Fitting a nanobody to a Pseudomonas Arm DNA-binding domain

The surface covered by this nanobody combines an arginine-rich helix, neighboring strands, a glycine-rich loop and a tail bearing tyrosines. It belongs to the target, an Arm DNA-binding domain-containing protein from Pseudomonas. All structures and outcomes here are computed predictions, not laboratory measurements.

Target sequence: MGTRMPLTALQVKNAAPRERDYGLADGGGLFLWIRAAGGKSWRFRFRLDAKQSHISLGTVDKVTLAQARGGCARFRRRLLRSYYQ

Starting nanobody: QVKLEESGGGSVQTGGSLRLTCAASGRTFSIYDMGWFRQAPGKEREFVSGIEVRSGSTGYADSVKGRFTISRDNAKNTVDLQMNSLKPEDTAIYYCAALAVDEDDPDGGPSLYWGQGTQVTVSS

Backbone model:
């Protein structure tokens, strides 16, 4: 259930570094990425033709959760519409 | 994991209408976007219409704007394409597509899944 529940702003703020880099899922391909050295950023993760990819959406200091969700949704629409264009 | 099945294809005369339905099935997925593509003989597969599930935001290829309407019922795992004012150039195999997250492997994010296609033939 944890990876299926959307993140809250409090969870984003309180996510602490661990022994290794890790991600917390918001849904729809959006991840909060937390580096072991510190620092938090947004990633949109996806698969095309069985290949895993991601795009950085920026750091938590510069990009809010709402902005990251908007960016992720726009990328999903582009993936669908532009896949064969 | 996600299985897409199209229905509603067939033959109609110019000016006619058809309604396509795509049913998504599987137990461990979350769908974020759905859409329709088509492929006429000898041509590349092209985008027709798409819908973002959460917002209901829709998009259409210029060639079908005003004639085709994509819709989704929140209570169903289906998306429909209402095709009105059909023309011979709409003749193609129509494919359903979905961007979905496999909840058994959610760390990968969404993948693009395809249906088998349904034939639409528009005669003069």
């Amino acid at each position: 259930m944890g990876t299926r529940m959307p993140l809250t702003a409090l969870q984003v703020k309180n996510a602490a570094p661990r022994e290794r880099d890790y991600g917390l899922a918001d849904g729809g391909g959006l991840f909060l990425w937390i580096r072991a050295a510190g620092g938090k950023s947004w990633r949109f993760r996806f698969r095309l033709d069985a290949k895993q990819s991601h795009i950085s959406l920026g750091t938590v200091d510069k990009v809010t959760l709402a902005q990251a969700r908007g960016g992720c949704a726009r990328f999903r629409r582009r993936l669908l519409r532009s896949y064969y264009q | 994991q996600v299985k897409l099945e199209e229905s509603g294809g067939g033959s109609v005369q110019t000016g006619g209408s058809l309604r396509l339905t795509c049913a998504a099935s599987g137990r461990t997925f979350s769908i974020y976007d759905m859409g329709w593509f088509r492929q006429a003989p000898g041509k590349e597969r092209e985008f027709v219409s798409g819908i973002e599930v959460r917002s209901g935001s829709t998009g259409y290829a210029d060639s079908v704007k005003g004639r085709f309407t994509i819709s989704r019922d929140n209570a169903k795992n289906t998306v429909d394409l209402q095709m009105n004012s059909l023309k011979p150039e709409d003749t193609a195999i129509y494919y359903c597509a979905a961007l979905a997250v496999d909840e058994d492997d959610p760390d990968g994010g969404p993948s693009l899944y395809w249906g088998q296609g349904t034939q639409v033939t528009v005669s003069s």

Numbering runs sequentially along each chain, without an antibody scheme. Each round alters the working design, the best so far, and is judged against it.

Problem: Binder Leu99, in the CDR3 loop, rests against Arg76 and Leu80 of the target helix. What does p.Leu99Gln do?

Solution: Predicted affinity falls, so leucine stays. No reliable pose emerges with glutamine, whose polar amide presumably suits this nonpolar contact poorly.

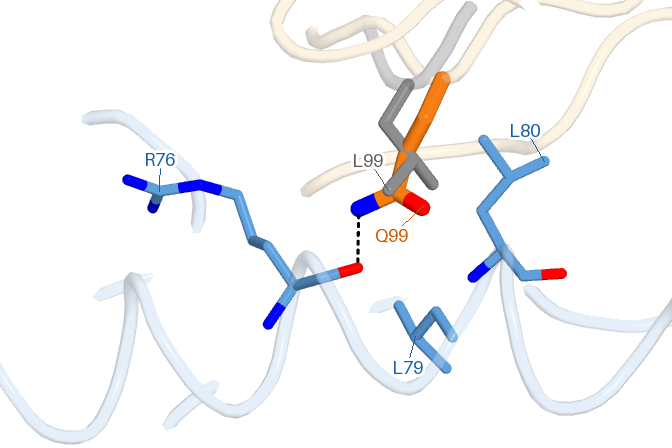
The replacement p.Leu99Gln, with the old side chain gray, the new one orange, and target Arg76, Leu79 and Leu80 blue. These views use one predicted model apiece and draw its polar contacts as dashes; the discussion ignores those that don't recur across predictions.

Problem: Binder Tyr32, in CDR1, lies against target Gly27, Gly28 and Arg76 and hydrogen-bonds to the Gly28 backbone. How does p.Tyr32Ser fare?

Solution: The calculation disfavors it, and tyrosine remains. The binder cannot be placed with confidence. Serine keeps a hydroxyl but probably lacks the reach to span the target's loop and helix.

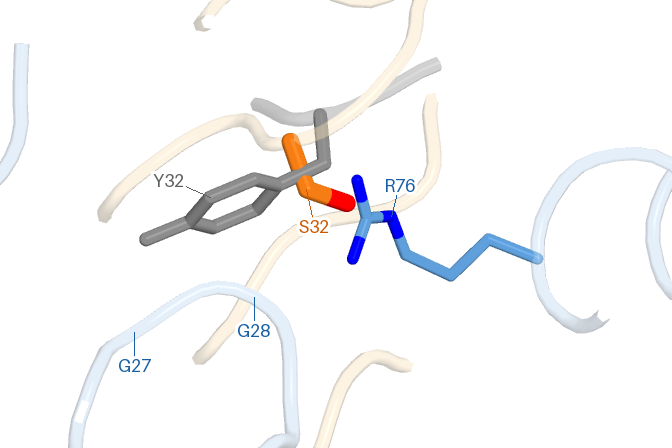
The site of p.Tyr32Ser, with target Gly27, Gly28 and Arg76.

Problem: Back in CDR3, what happens with p.Leu99Val?

Solution: Predicted affinity rises, and valine enters the working design. It retains the contacts with target Arg76 and Leu80 and adds Leu79, while binder Pro110 and Leu112 gain contacts on the same helix. This packing seems to outweigh the loss of binder Tyr32's contact with target Gly27 and binder Glu103's salt bridge to target Arg4.

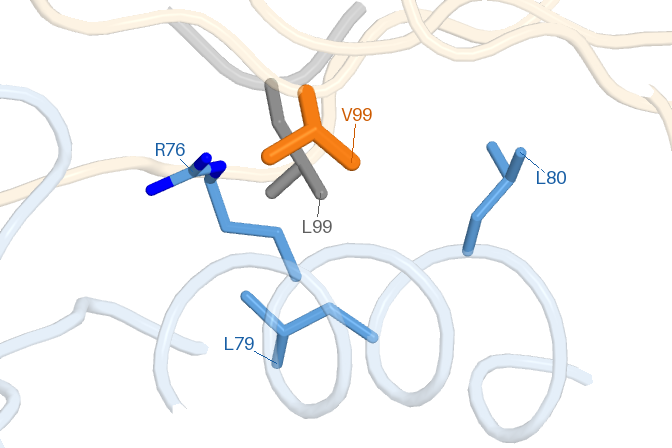
Target Arg76, Leu79 and Leu80 around p.Leu99Val.

Problem: Binder Asp33, in CDR1, forms a salt bridge with target Arg76. What follows from p.Asp33Glu?

Solution: The replacement is favored by the calculation and is kept. The salt bridge gives way to packing against target Arg77. Glutamate carries the same charge on a longer chain, which may fit the helix better, though this exchange of contacts does not fully explain the gain.

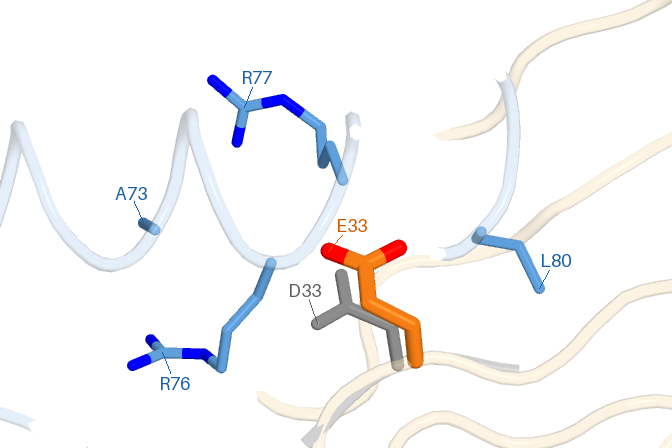
A view of p.Asp33Glu beside target Ala73, Arg76, Arg77 and Leu80.

Problem: Binder Gly109, in CDR3, only grazes target Gly29, Arg45, Phe46 and Arg47. What is the effect of p.Gly109Ile?

Solution: Predicted affinity is about the same, and glycine stays. Isoleucine settles against target Phe31, Arg45, Phe46, Arg47 and Gln52. However, the backbones of binder Asp107 and Gly108 lose their hydrogen bonds to target Arg45 and Phe46, respectively, so gains and losses may cancel.

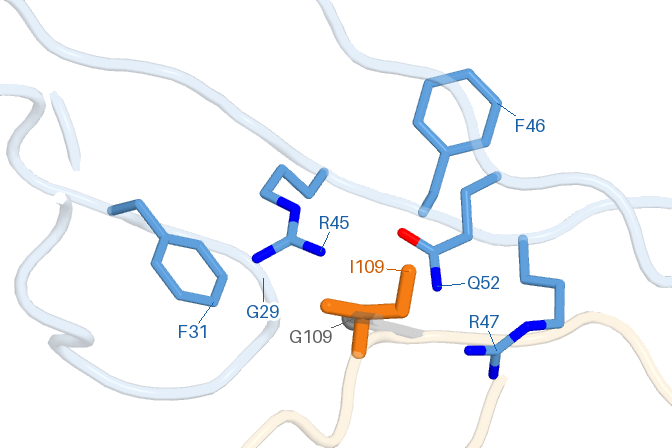
The replacement p.Gly109Ile among target Phe31, Arg45, Phe46, Arg47 and Gln52.

Problem: And an acid at that position, p.Gly109Asp?

Solution: It is far inferior by the score and is dropped. Aspartate makes salt bridges with target Arg45 and Arg47 and a hydrogen bond to Gln52, but binder Gly108 loses its backbone hydrogen bonds to target Phe46 and Gln52. Perhaps the new charge pairs cannot repay both that loss and the cost of stripping water from a carboxylate.

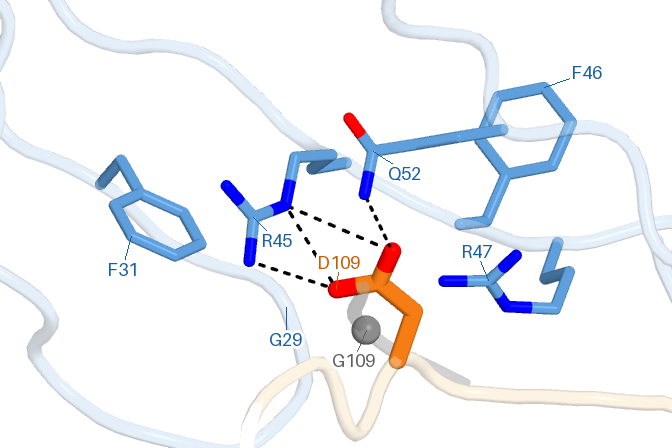
Target Arg45, Phe46, Arg47 and Gln52 near p.Gly109Asp.

Problem: Binder Gly35, in CDR1, sits just within reach of target Leu80. What comes of p.Gly35Arg?

Solution: Predicted affinity falls sharply, so glycine is retained. Arginine presses on target Leu80, but binder Phe47 parts from target Arg81, and binder Gly108 loses its backbone bond to target Phe46. A bulky side chain here plausibly disturbs the surrounding fit.

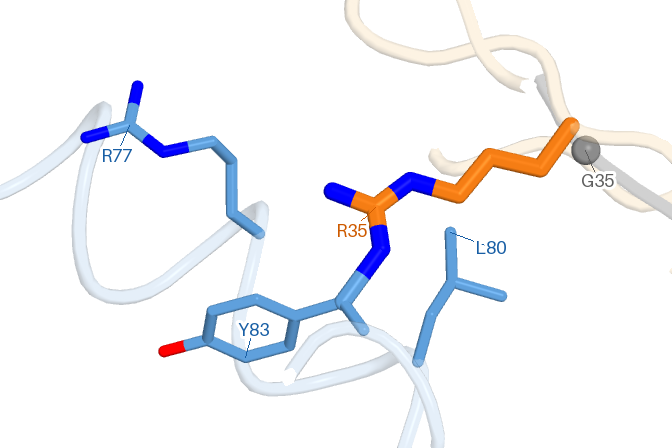
The site of p.Gly35Arg, with target Arg77, Leu80 and Tyr83.

Problem: What happens when p.Glu52Ser in CDR2 comes together with p.Pro110Val in CDR3?

Solution: The pair is predicted to be helpful, and both are carried forward. Serine gives up glutamate's salt bridge to target Arg77. Valine keeps proline's packing against target Gly28, Phe44, Phe46 and Arg76, though not Leu79, and adds a backbone hydrogen bond with target Arg45 to the existing one with Arg47. Unlike proline, valine has a backbone NH to offer a strand. That may contribute, but neither replacement is tested alone.

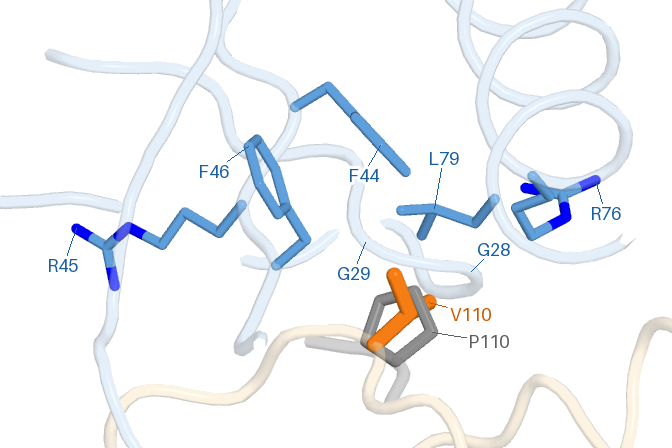
A view of p.Pro110Val with target Gly28, Phe44, Arg45, Phe46 and Arg76.

Problem: How does the new working design respond to p.Glu33Asp with p.Val110Phe?

Solution: The calculation strongly disfavors the pair, and neither is kept. Beforehand, binder Glu33 lies along target Arg76, Arg77 and Leu80, and binder Val110 meets target Phe44 and Phe46; afterward there is no dependable pose. The ring may be too large or the acid too short, and this round cannot separate the two.

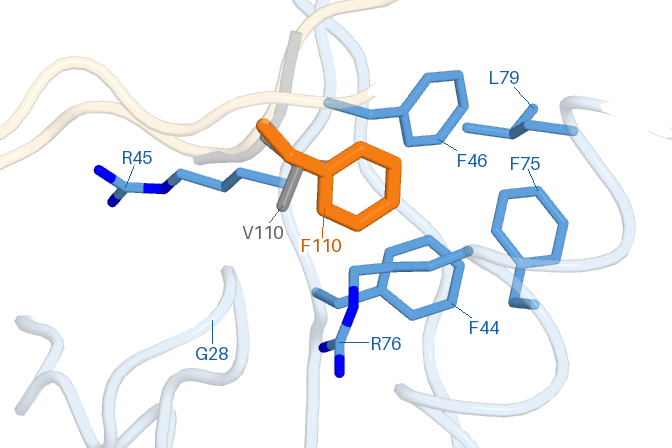
The replacement p.Val110Phe near target Phe44, Phe46, Phe75 and Leu79.

Problem: What about p.Gly35Asp in CDR1 with p.Ser52Asn in CDR2?

Solution: Together they are predicted to be very harmful and are discarded. Aspartate only brushes target Arg77 and Leu80, and asparagine finds no lasting partner. The binder shifts, losing its Tyr32 hydrogen bond to target Gly28 and its Glu33 packing along the helix, although Glu33 gains a salt bridge to target Arg76. Either replacement could be responsible.

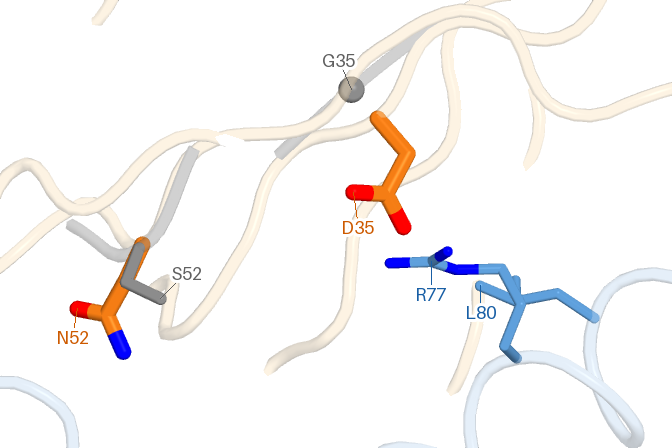
The pair p.Gly35Asp and p.Ser52Asn with target Arg77 and Leu80, the old binder overlaid on the new pose.

Problem: Now take an uncharged side chain on its own. What does p.Gly35Met do?

Solution: It is inferior by the score, and glycine stays. Methionine contacts target Leu80, but the binder again shifts and loses the same Tyr32 hydrogen bond and Glu33 packing. Basic, acidic and nonpolar residues here all appear in disfavored designs, suggesting a shortage of room.

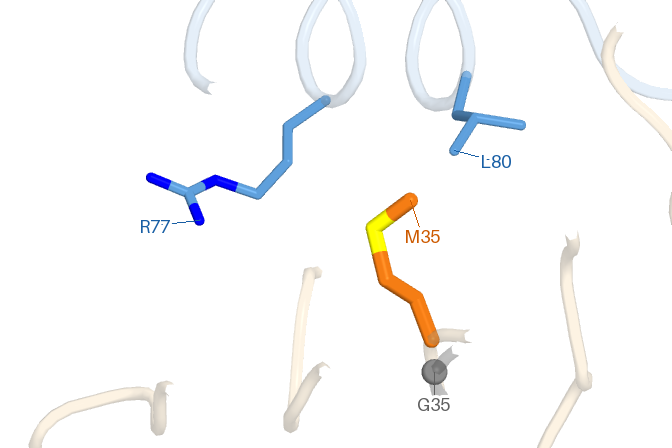
The replacement p.Gly35Met with target Arg77 and Leu80, the old binder overlaid on the new pose.

Problem: What follows from p.Val53Trp in CDR2?

Solution: Predicted affinity hardly moves, and valine remains. Neither residue makes a persistent contact with the target, which probably explains the indifference to size.

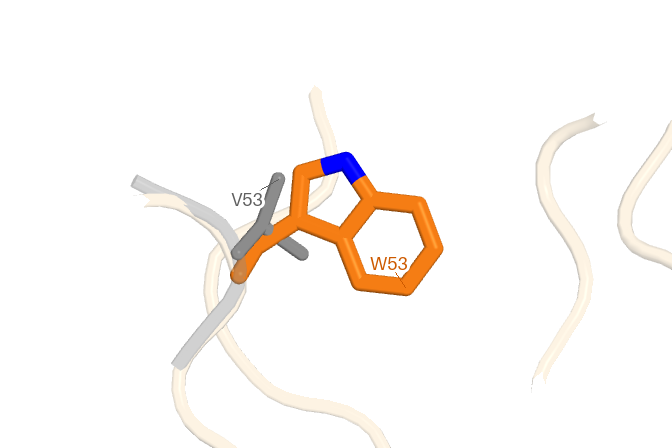
The site of p.Val53Trp, with no target residue near enough to draw.

Problem: Returning to CDR1, how does p.Tyr32Gly fare?

Solution: Predicted affinity falls steeply, and the replacement is rejected. No trustworthy pose remains. As with serine, the likely cause is the loss of a side chain long enough to lie against target Gly28 and Arg76.

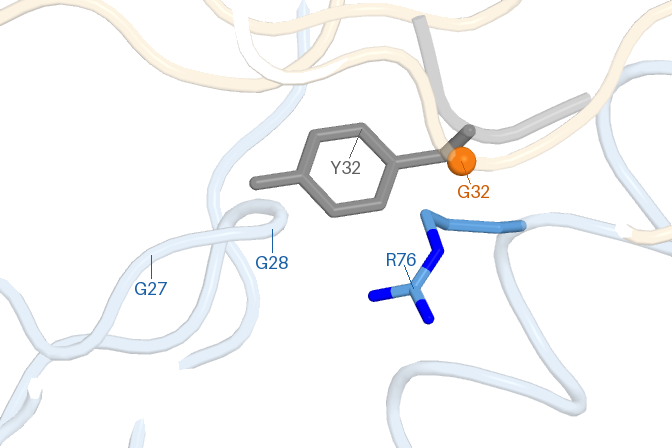
Target Gly27, Gly28 and Arg76 around p.Tyr32Gly.

Problem: What of p.Tyr32Glu at the same position?

Solution: It is predicted to be harmless but brings no clear gain, so tyrosine stays. Glutamate still lies against target Gly28 and Arg76, and a salt bridge to Arg76 replaces the hydrogen bond to Gly28. Reach and a polar partner may matter more here than an aromatic ring.

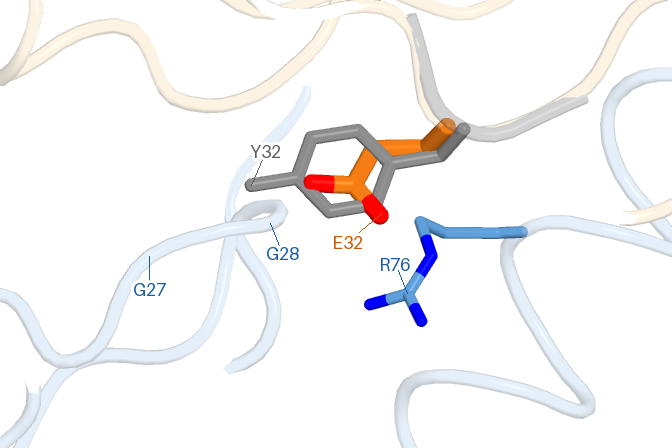
A view of p.Tyr32Glu beside target Gly27, Gly28 and Arg76.

Problem: What happens when p.Val99Leu restores the starting residue in CDR3?

Solution: Leucine is now superior by the score and is adopted. Like valine, it touches target Arg76, Leu79 and Leu80, while binder framework residues Phe37 and Arg45 gain contacts with target Tyr83 and Tyr84, respectively. The earlier preference is reversed, presumably because the intervening replacements alter how the binder sits.

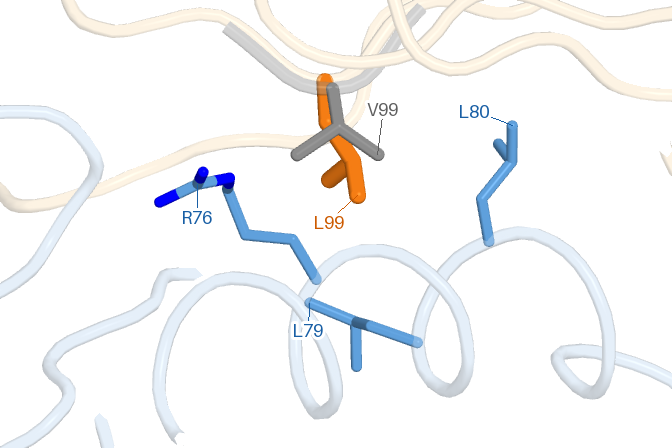
The replacement p.Val99Leu with target Arg76, Leu79 and Leu80.

Problem: Binder Gly59 in CDR2 and Ser111 in CDR3 lightly touch target Arg81 and Arg47, respectively. What results from p.Gly59Arg with p.Ser111Tyr?

Solution: The pair is strongly disfavored by the calculation and is not kept. Tyrosine rests against target Arg47, but the new arginine puts its positive charge beside target Arg77. Target Arg81 also loses its salt bridge with binder Glu33 and its hydrogen bonds with binder Ser52 and Ser57. Repulsion is a plausible cause, although the tyrosine may share the blame.

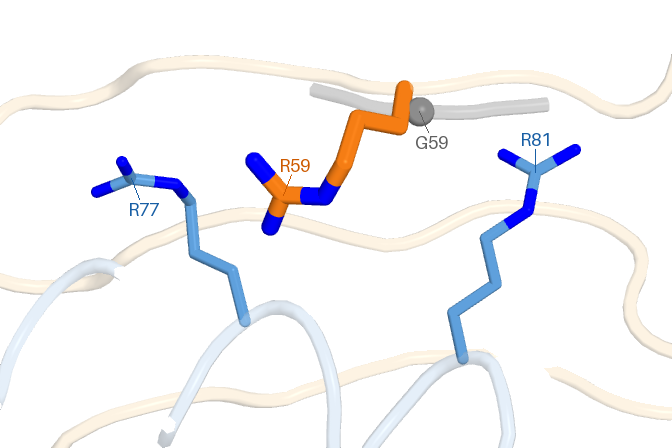
The site of p.Gly59Arg, with target Arg77 and Arg81.

The best design overall carries p.Asp33Glu, p.Glu52Ser and p.Pro110Val, with leucine back at position 99. Its predicted affinity is far above that of the start, and its interface is modelled with confidence.

Final nanobody: QVKLEESGGGSVQTGGSLRLTCAASGRTFSIYEMGWFRQAPGKEREFVSGISVRSGSTGYADSVKGRFTISRDNAKNTVDLQMNSLKPEDTAIYYCAALAVDEDDPDGGVSLYWGQGTQVTVSS

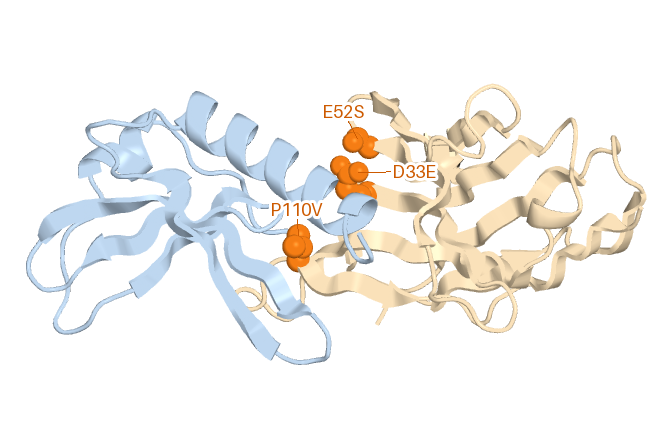
The whole final complex, with the target pale blue, the binder pale orange and side chains that differ from the start as orange spheres.

What, then, does this target want from a binder? Along its helix, the predictions favor a nonpolar side chain at binder position 99, leucine or valine depending on the other residues. They favor glutamate at binder position 33, which in the final model pairs with target Arg81, as binder Ser52 does through a hydrogen bond. Binder position 32 does best with enough length to meet target Gly28 and Arg76, supplied by tyrosine or glutamate.

Along the strands, the favored design sets binder Val110 against target Phe44 and Phe46, with backbone hydrogen bonds to target Arg45 and Arg47, and binder Asp105 forms a salt bridge with that Arg47. Binder Phe37, Leu112 and Trp114 cover the target's tail tyrosines.

The predictions argue against glutamine at binder position 99, very small residues at 32, added bulk at 35 and aspartate at 109. Paired replacements also cast doubt on phenylalanine at 110 and arginine at 59. Even on this basic surface, they tend to favor close packing and intact backbone hydrogen bonds over additional salt bridges.